A Greasy Patch on an ASCH Domain: Nanobody Edits, One Mutant at a Time

The target is an ASCH domain-containing protein from Nitrososphaerota. The site is mostly nonpolar, rich in leucine, isoleucine, valine, methionine and phenylalanine, but it also exposes backbone that can hydrogen-bond. A binder must cover the grease without wasting its own polar groups, and still meet that backbone. The binder is a nanobody, numbered sequentially along the chain shown, not by an antibody scheme. Structures and outcomes alike are computed, not measured: a model builds each interface, and scoring it gives the predicted effect on binding.

Target sequence: MLKCLSLRQPYAELVVDGRKIIETRRWNTNFRGKFLIHASKAIDKQSATLLNIDCSKLTKGAVMGLAFLYDVKKYTSKEDFLADKDKHFSINFSAPKYGFLLKGAKKLNKPIPMLGQLGFFDVYHPTFIYC
Starting nanobody: QVQLQESGGGLVQAGGSLRVSCAASGRTSGIAAYAWFRQAPGKEREFLAAMLFDLLTYYGDSVRGRFTISRDYAKNSVDLQLDGLRPEDTAVYYCAAQLAGPSGSRGGGLVYWGQGTQVTVSS

The predicted pose of the binder on its target:
């Protein structure tokens, strides 16, 4: 089975483009490995405006690509968080905050429509014998 | 609904090659995975290859290095190149497609099967 994580736009696009290499969450995880990037239907309009990104053309409600989670760091201060601003593309800090360190981002040729779930969720069973 | 149609089967001599194709039609935008299986008379269906999210490929142990799965976007097909064919590769070759969705969700994980295409490898 593959893990999937849902992100708001424009953050999903930034991850699959390889620009956003830290995904921030208020929760920790022991998961490491390859996972799918899902763009939720939600848009962070403030962030899109600040980043000069036109979200009207961005994918929503679909799997867009994949990345590899290799480590997690914990941010304990606003200073530590903002030092990685160019990697996570956020200015909002509230403890606790965790950075999921990403590599190997790849964008699908064509997004695949799908509903999201909270947290890391399972999307595909590798055998087709379960309908 | 999704419909799958295999083609490209036939008779070939041992050591030869064939390319089988799986054409998908209907509501194909939600397909997350394609797979190829085969079944010989009196045997269980055997996994051959899968392509997940057009990115990740997997192969069964018996065919690794001989068979190659690929995507043809122009034809909207998923192909399996069969090289180095042996008489024991004789079987009906089936395509399957699985819909995207979270595990356990209604509608996600649904699998559609093609009717199969016969591959016969002579000595």

At the start, CDR2's Phe53 sits among the target's Leu2, Leu36, Val63, Ile112 and Val123, while CDR3 lies along the target's Met114 to Asp122. Each mutant below is compared with the best design so far.

1. Problem: What if the CDR3 tip becomes smaller and more polar, through Ala100Gly, Gly101Ser and Pro102Ser? Solution: The mutant ranks worse, and the best design so far stays as it was. Ala100 had rested on the target's Met114, and Pro102 on its Met114, Gln117 and Phe121; the model no longer places the new residues clearly. Lost nonpolar surface may be the cause, but the three edits can't be separated.

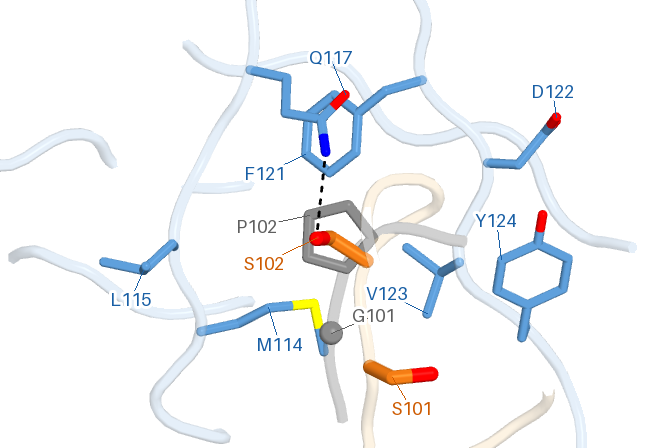
Pro102Ser and Gly101Ser in CDR3, old side chains gray and new ones orange, near the target's Met114, Gln117 and Phe121 in blue. Dashes in these pictures mark polar contacts in a single prediction; a bond that most other predictions lack is treated as absent in the text.

2. Problem: Can CDR2 take a positive charge, with Leu52Arg alongside Leu56Ile? Solution: Computed binding goes down by a large margin, so neither edit is kept. Leu52 had only grazed the target's Leu2, while Leu56 covered its Leu2 and Leu66. Neither replacement settles into a clear position. A charge beside leucines is a plausible culprit, though the pair was tried together.

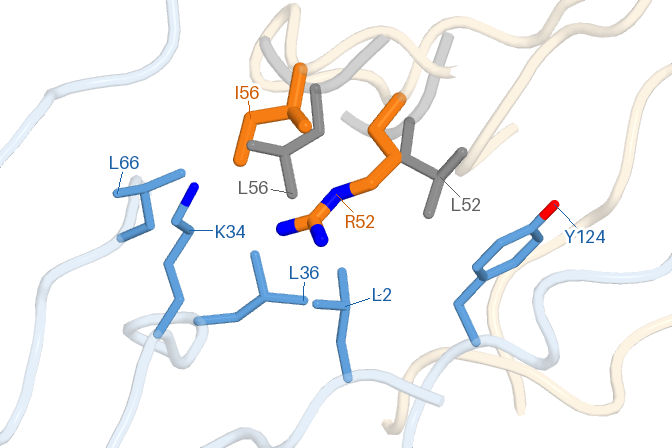
Leu52Arg and Leu56Ile laid onto the earlier design's pose, near the target's Leu2 and Leu66.

3. Problem: If the CDR3 tip faces grease, does more grease help, as Ala100Trp, Gly101Phe and Pro102Val? Solution: The mutant is a far poorer predicted binder, and the best design so far is unchanged. The old contacts with the target's Met114, Gln117 and Phe121 give way to an uncertain placement. Two bulky rings may simply be too large here, but no single edit can be blamed.

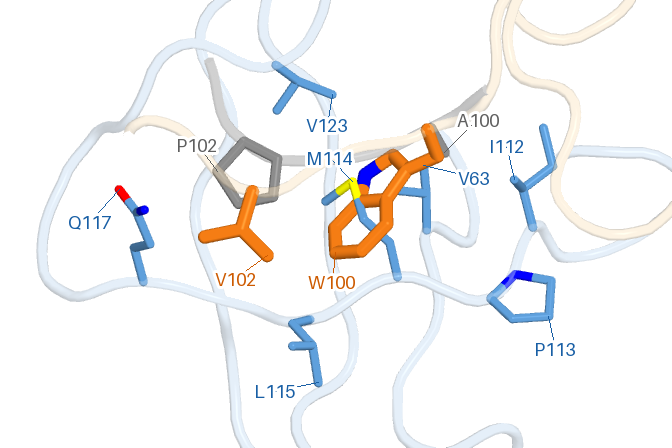
Pro102Val and Ala100Trp laid onto the earlier design's pose, near the target's Met114 and Gln117.

4. Problem: What happens when CDR2 is trimmed by Leu55Val while CDR3 gains polar side chains through Leu99Arg and Gly101Gln? Solution: The modelled interaction gets stronger, and all three edits are carried forward. Val55 keeps the target's Lys106 but gives up Leu66 and Leu108. Arg99, through its backbone, gains a hydrogen bond to the target's Tyr124, which Gln101 also lightly touches. That new bond may outweigh the lost packing, though nothing here isolates it.

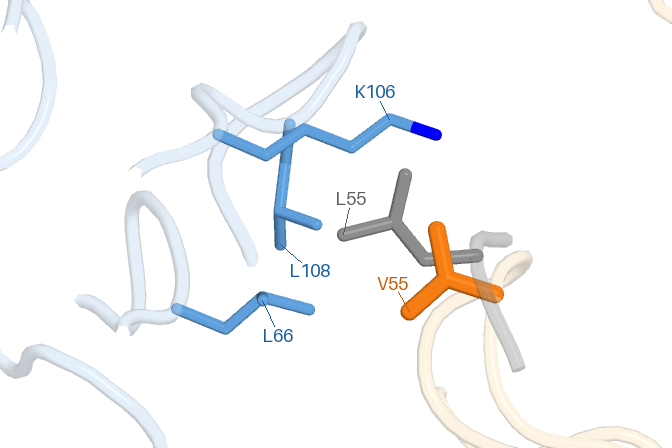
Leu55Val in CDR2, near the target's Leu66, Lys106 and Leu108.

5. Problem: Could larger polar side chains find partners, with Ala32Thr in CDR1 and Ala100Gln and Ser103Asn in CDR3? Solution: The mutant is much less likely to bind, by the model, and is dropped. Ala32 had touched the target's Ile112 and Tyr124, Ala100 its Met114, and Ser103 had paired backbone to backbone with its Asp122. None of the three replacements is placed with confidence. Added size and polarity may both hurt, but the edits came together.

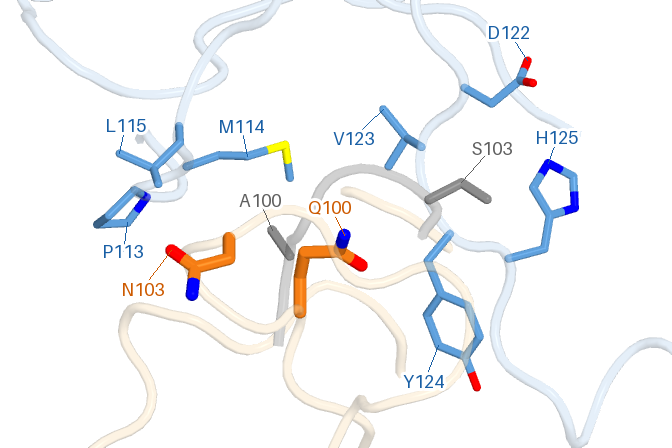
Ala100Gln and Ser103Asn in CDR3, near the target's Met114, Asp122 and Tyr124.

6. Problem: Does a lighter CDR3 tip work now, with just Ala100Gly and Pro102Ser? Solution: It ranks worse, and the best design so far stands. Gly100 only brushes the target's Met114 and loses a backbone hydrogen bond to Tyr124. Ser102 keeps Phe121 but not Met114 or Gln117. Small new contacts elsewhere, such as Leu52 on the target's Pro126, don't make up for it. Swapping nonpolar proline for polar serine may be the costly part.

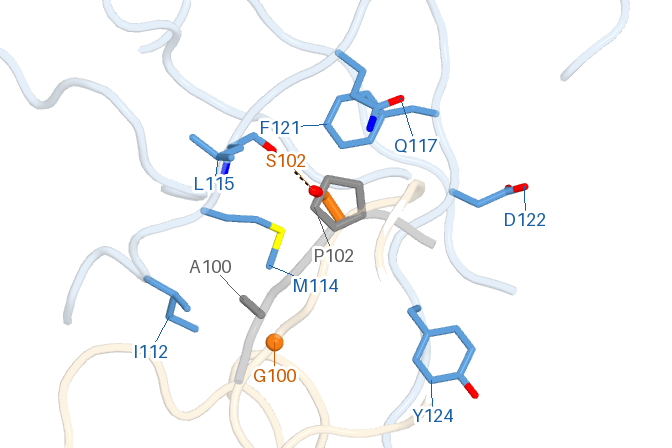
Pro102Ser and Ala100Gly in CDR3, near the target's Met114, Gln117 and Phe121.

7. Problem: Can Phe53, at the heart of CDR2, become charged, as Phe53Arg with Pro102Val? Solution: Predicted binding falls sharply, and both edits are discarded. Phe53 had been surrounded by the target's Leu2, Leu36, Val63, Leu108, Ile112, Val123 and Tyr124, and Arg53 finds no clear place. A charge is likely costly in such nonpolar company, though Pro102Val may contribute.

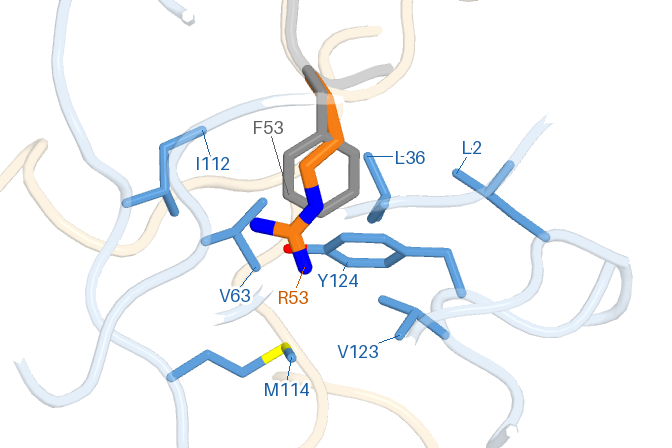
Phe53Arg laid onto the earlier design's pose, near the target's Leu2, Leu36, Val63 and Ile112.

8. Problem: What does Ala100Gly do alone? Solution: This mutant is a better predicted binder and becomes the best design so far. The contacts don't explain why: the hydrogen bond to the target's Tyr124 goes, and both Gly100 and Pro102 loosen their hold on Met114, while Leu52 gains Pro126. Set beside the sixth mutant, built from the same parent, the result suggests that Pro102Ser did the damage there.

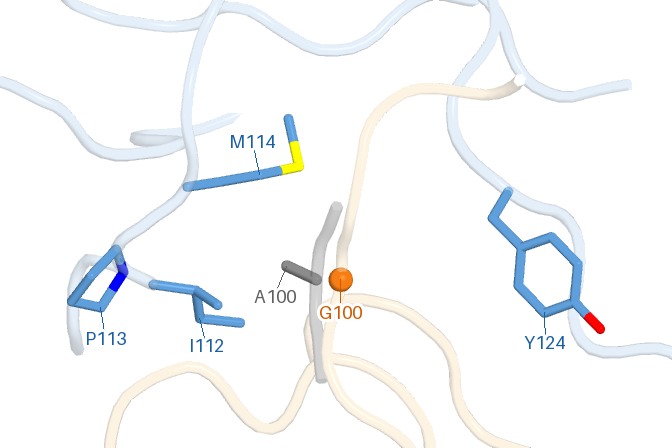
Ala100Gly in CDR3, near the target's Met114 and Tyr124.

9. Problem: Would aromatic rings suit the site's edge, as Leu52Tyr in CDR2 and Gln98Trp in CDR3? Solution: Computed binding goes up, and both edits are kept. Tyr52 trades the target's Pro126 for Leu2 and His125. Trp98 keeps Tyr124, leaves Phe128 and reaches Pro126 and Ile129. Ser103's side chain also gains hydrogen bonds to the backbone of Asp122 and Val123. Broad aromatic surface probably suits these neighbours.

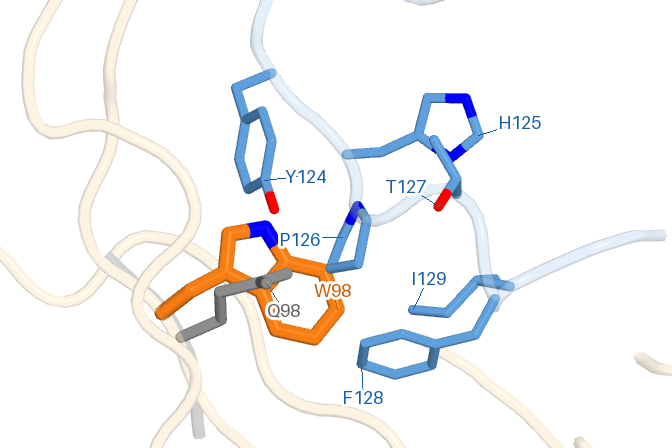
Gln98Trp in CDR3, near the target's Tyr124, Pro126, Phe128 and Ile129.

10. Problem: Must residue 53 be aromatic, or will another nonpolar side chain do, as in Phe53Met? Solution: The modelled interaction gets far weaker, and Phe53 stays. It had packed against the target's Leu2, Leu36, Val63, Ile112 and Val123, whereas Met53 has no reliable position. Since methionine is also nonpolar, the aromatic ring itself seems to matter.

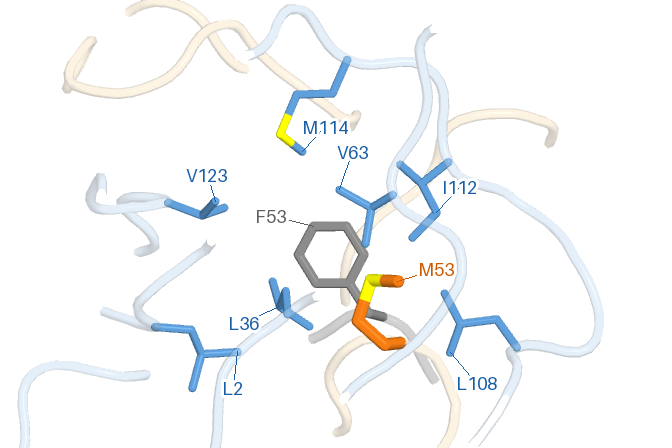
Phe53Met in CDR2, near the target's Leu2, Leu36, Val63, Ile112 and Val123.

11. Problem: Can the aromatic group move along CDR3, with Trp98Gln, Gly100Ala and Gln101Phe? Solution: The mutant ranks far worse and is set aside. Gln98 hydrogen-bonds to the target's Tyr124 but loses Pro126 and Ile129. Ala100 regains Met114, and Phe101 keeps its backbone pairing with Tyr124. Ser103's side chain, however, loses its hydrogen bonds to the backbone of Asp122, Val123 and Tyr124. Those losses may explain the drop, without singling out one edit.

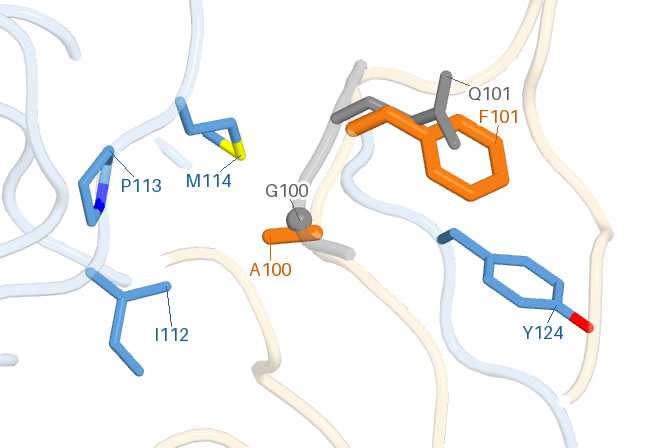
Gln101Phe and Gly100Ala in CDR3, near the target's Pro113, Met114 and Tyr124.

12. Problem: Is there room for a long, charged side chain at the CDR3 tip, as Gly100Arg? Solution: By the model, this mutant is far less likely to bind, so glycine remains. Gly100 had only skimmed the target's Pro113 and Met114, and Arg100 has no dependable placement. Both size and charge look unsuited to these nonpolar neighbours.

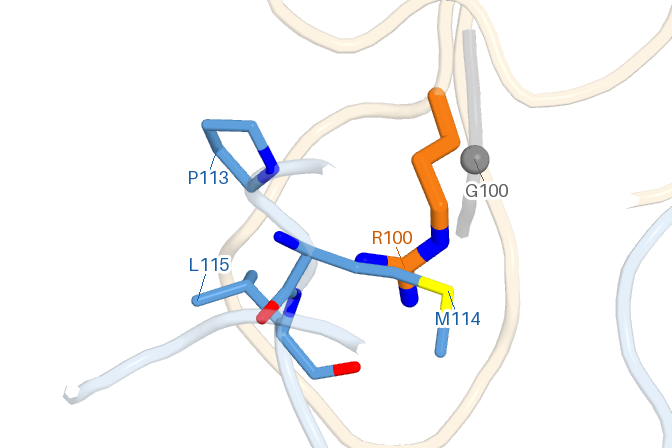
Gly100Arg laid onto the earlier design's pose, near the target's Pro113 and Met114.

13. Problem: What if CDR1 changes by Ile31Ala and Ala35Thr while CDR3 takes Ser103Arg? Solution: Computed binding drops heavily, and the best design so far holds. Ile31 and Ala35 had made only slight contact, with the target's Ile112 and Ile129. Ser103 had done much more, pairing with Asp122 and hydrogen-bonding through its side chain to the backbone of Asp122, Val123 and Tyr124. Arginine may be too large there, but the edits aren't separated.

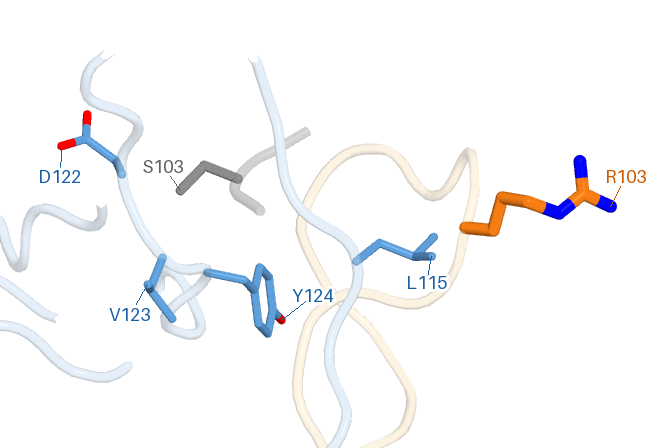
Ser103Arg laid onto the earlier design's pose, near the target's Asp122, Val123 and Tyr124.

14. Problem: Is the ring at CDR2 position 52 needed, or does Tyr52Leu serve as well? Solution: The mutant is a far poorer predicted binder, and Tyr52 is retained. Leu52 merely skims the target's Leu2, His125 and Ile129, where Tyr52 had held Leu2 and His125 firmly. Phe47 and Trp98 also lose Ile129. The smaller side chain, lacking a ring, probably covers too little.

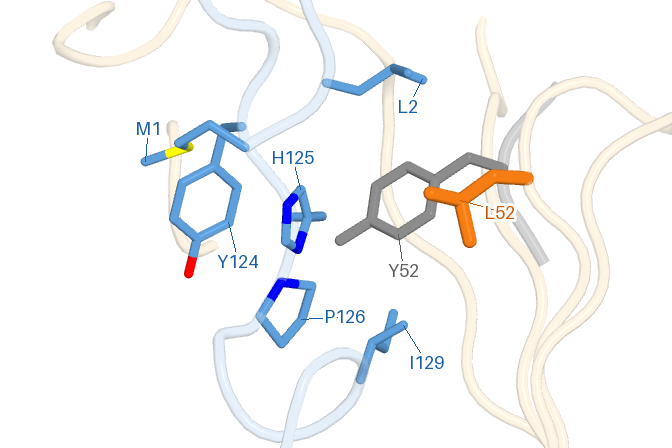
Tyr52Leu in CDR2, near the target's Leu2, His125 and Ile129.

15. Problem: And is tryptophan needed at CDR3 position 98, or will Trp98Gln do? Solution: It ranks worse, so Trp98 stays. Gln98 gains hydrogen bonds to the target's Tyr124 and Thr127 and touches Phe128, but gives up Pro126 and Ile129. Ser103 loses side-chain hydrogen bonds to the backbone of Asp122 and Val123, and Tyr73 loses one to Asn109. The added polar contacts seem not to repay the lost aromatic surface.

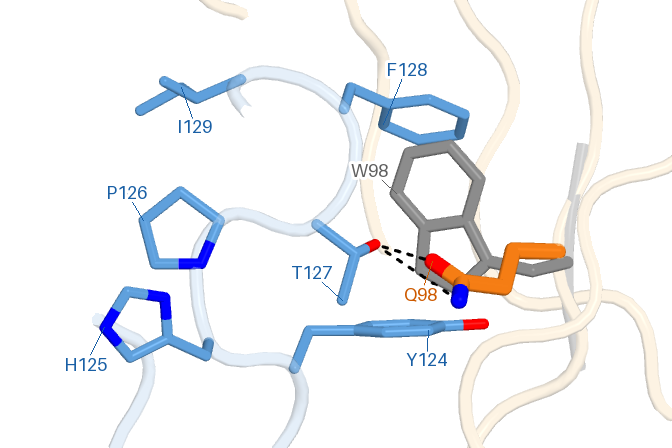
Trp98Gln in CDR3, near the target's Tyr124, Pro126, Thr127, Phe128 and Ile129.

The overall best is therefore the ninth mutant, which carries Leu52Tyr, Leu55Val, Gln98Trp, Leu99Arg, Ala100Gly and Gly101Gln. It ranks far better than the starting design.

Final nanobody: QVQLQESGGGLVQAGGSLRVSCAASGRTSGIAAYAWFRQAPGKEREFLAAMYFDVLTYYGDSVRGRFTISRDYAKNSVDLQLDGLRPEDTAVYYCAAWRGQPSGSRGGGLVYWGQGTQVTVSS

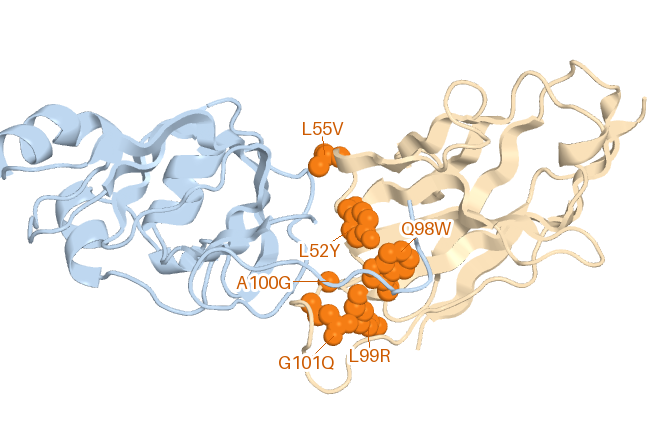
The whole final complex, target pale blue and nanobody pale orange, with the side chains that differ from the start as orange spheres.

What does this target want from a binder? The predictions favor an aromatic anchor in CDR2: Phe53 among Leu2, Leu36, Val63, Ile112 and Val123, where methionine fails alone and arginine fails in company. They also favor aromatic side chains at 52 and 98, since reversing either one weakens the modelled interaction. At position 100, glycine is favored over alanine and arginine, though the contacts don't show why it beats alanine. Proline looks worth keeping at 102, and the case against serine is the clearest. Serine at 103 combines backbone pairing with side-chain hydrogen bonds to the target's backbone; asparagine and arginine both fared badly there, but only alongside other edits. Val55, Arg99 and Gln101 arrived together, so their separate worth is unknown. Above all, the predictions advise against placing charge next to the target's nonpolar residues, or bulk at the tip of CDR3.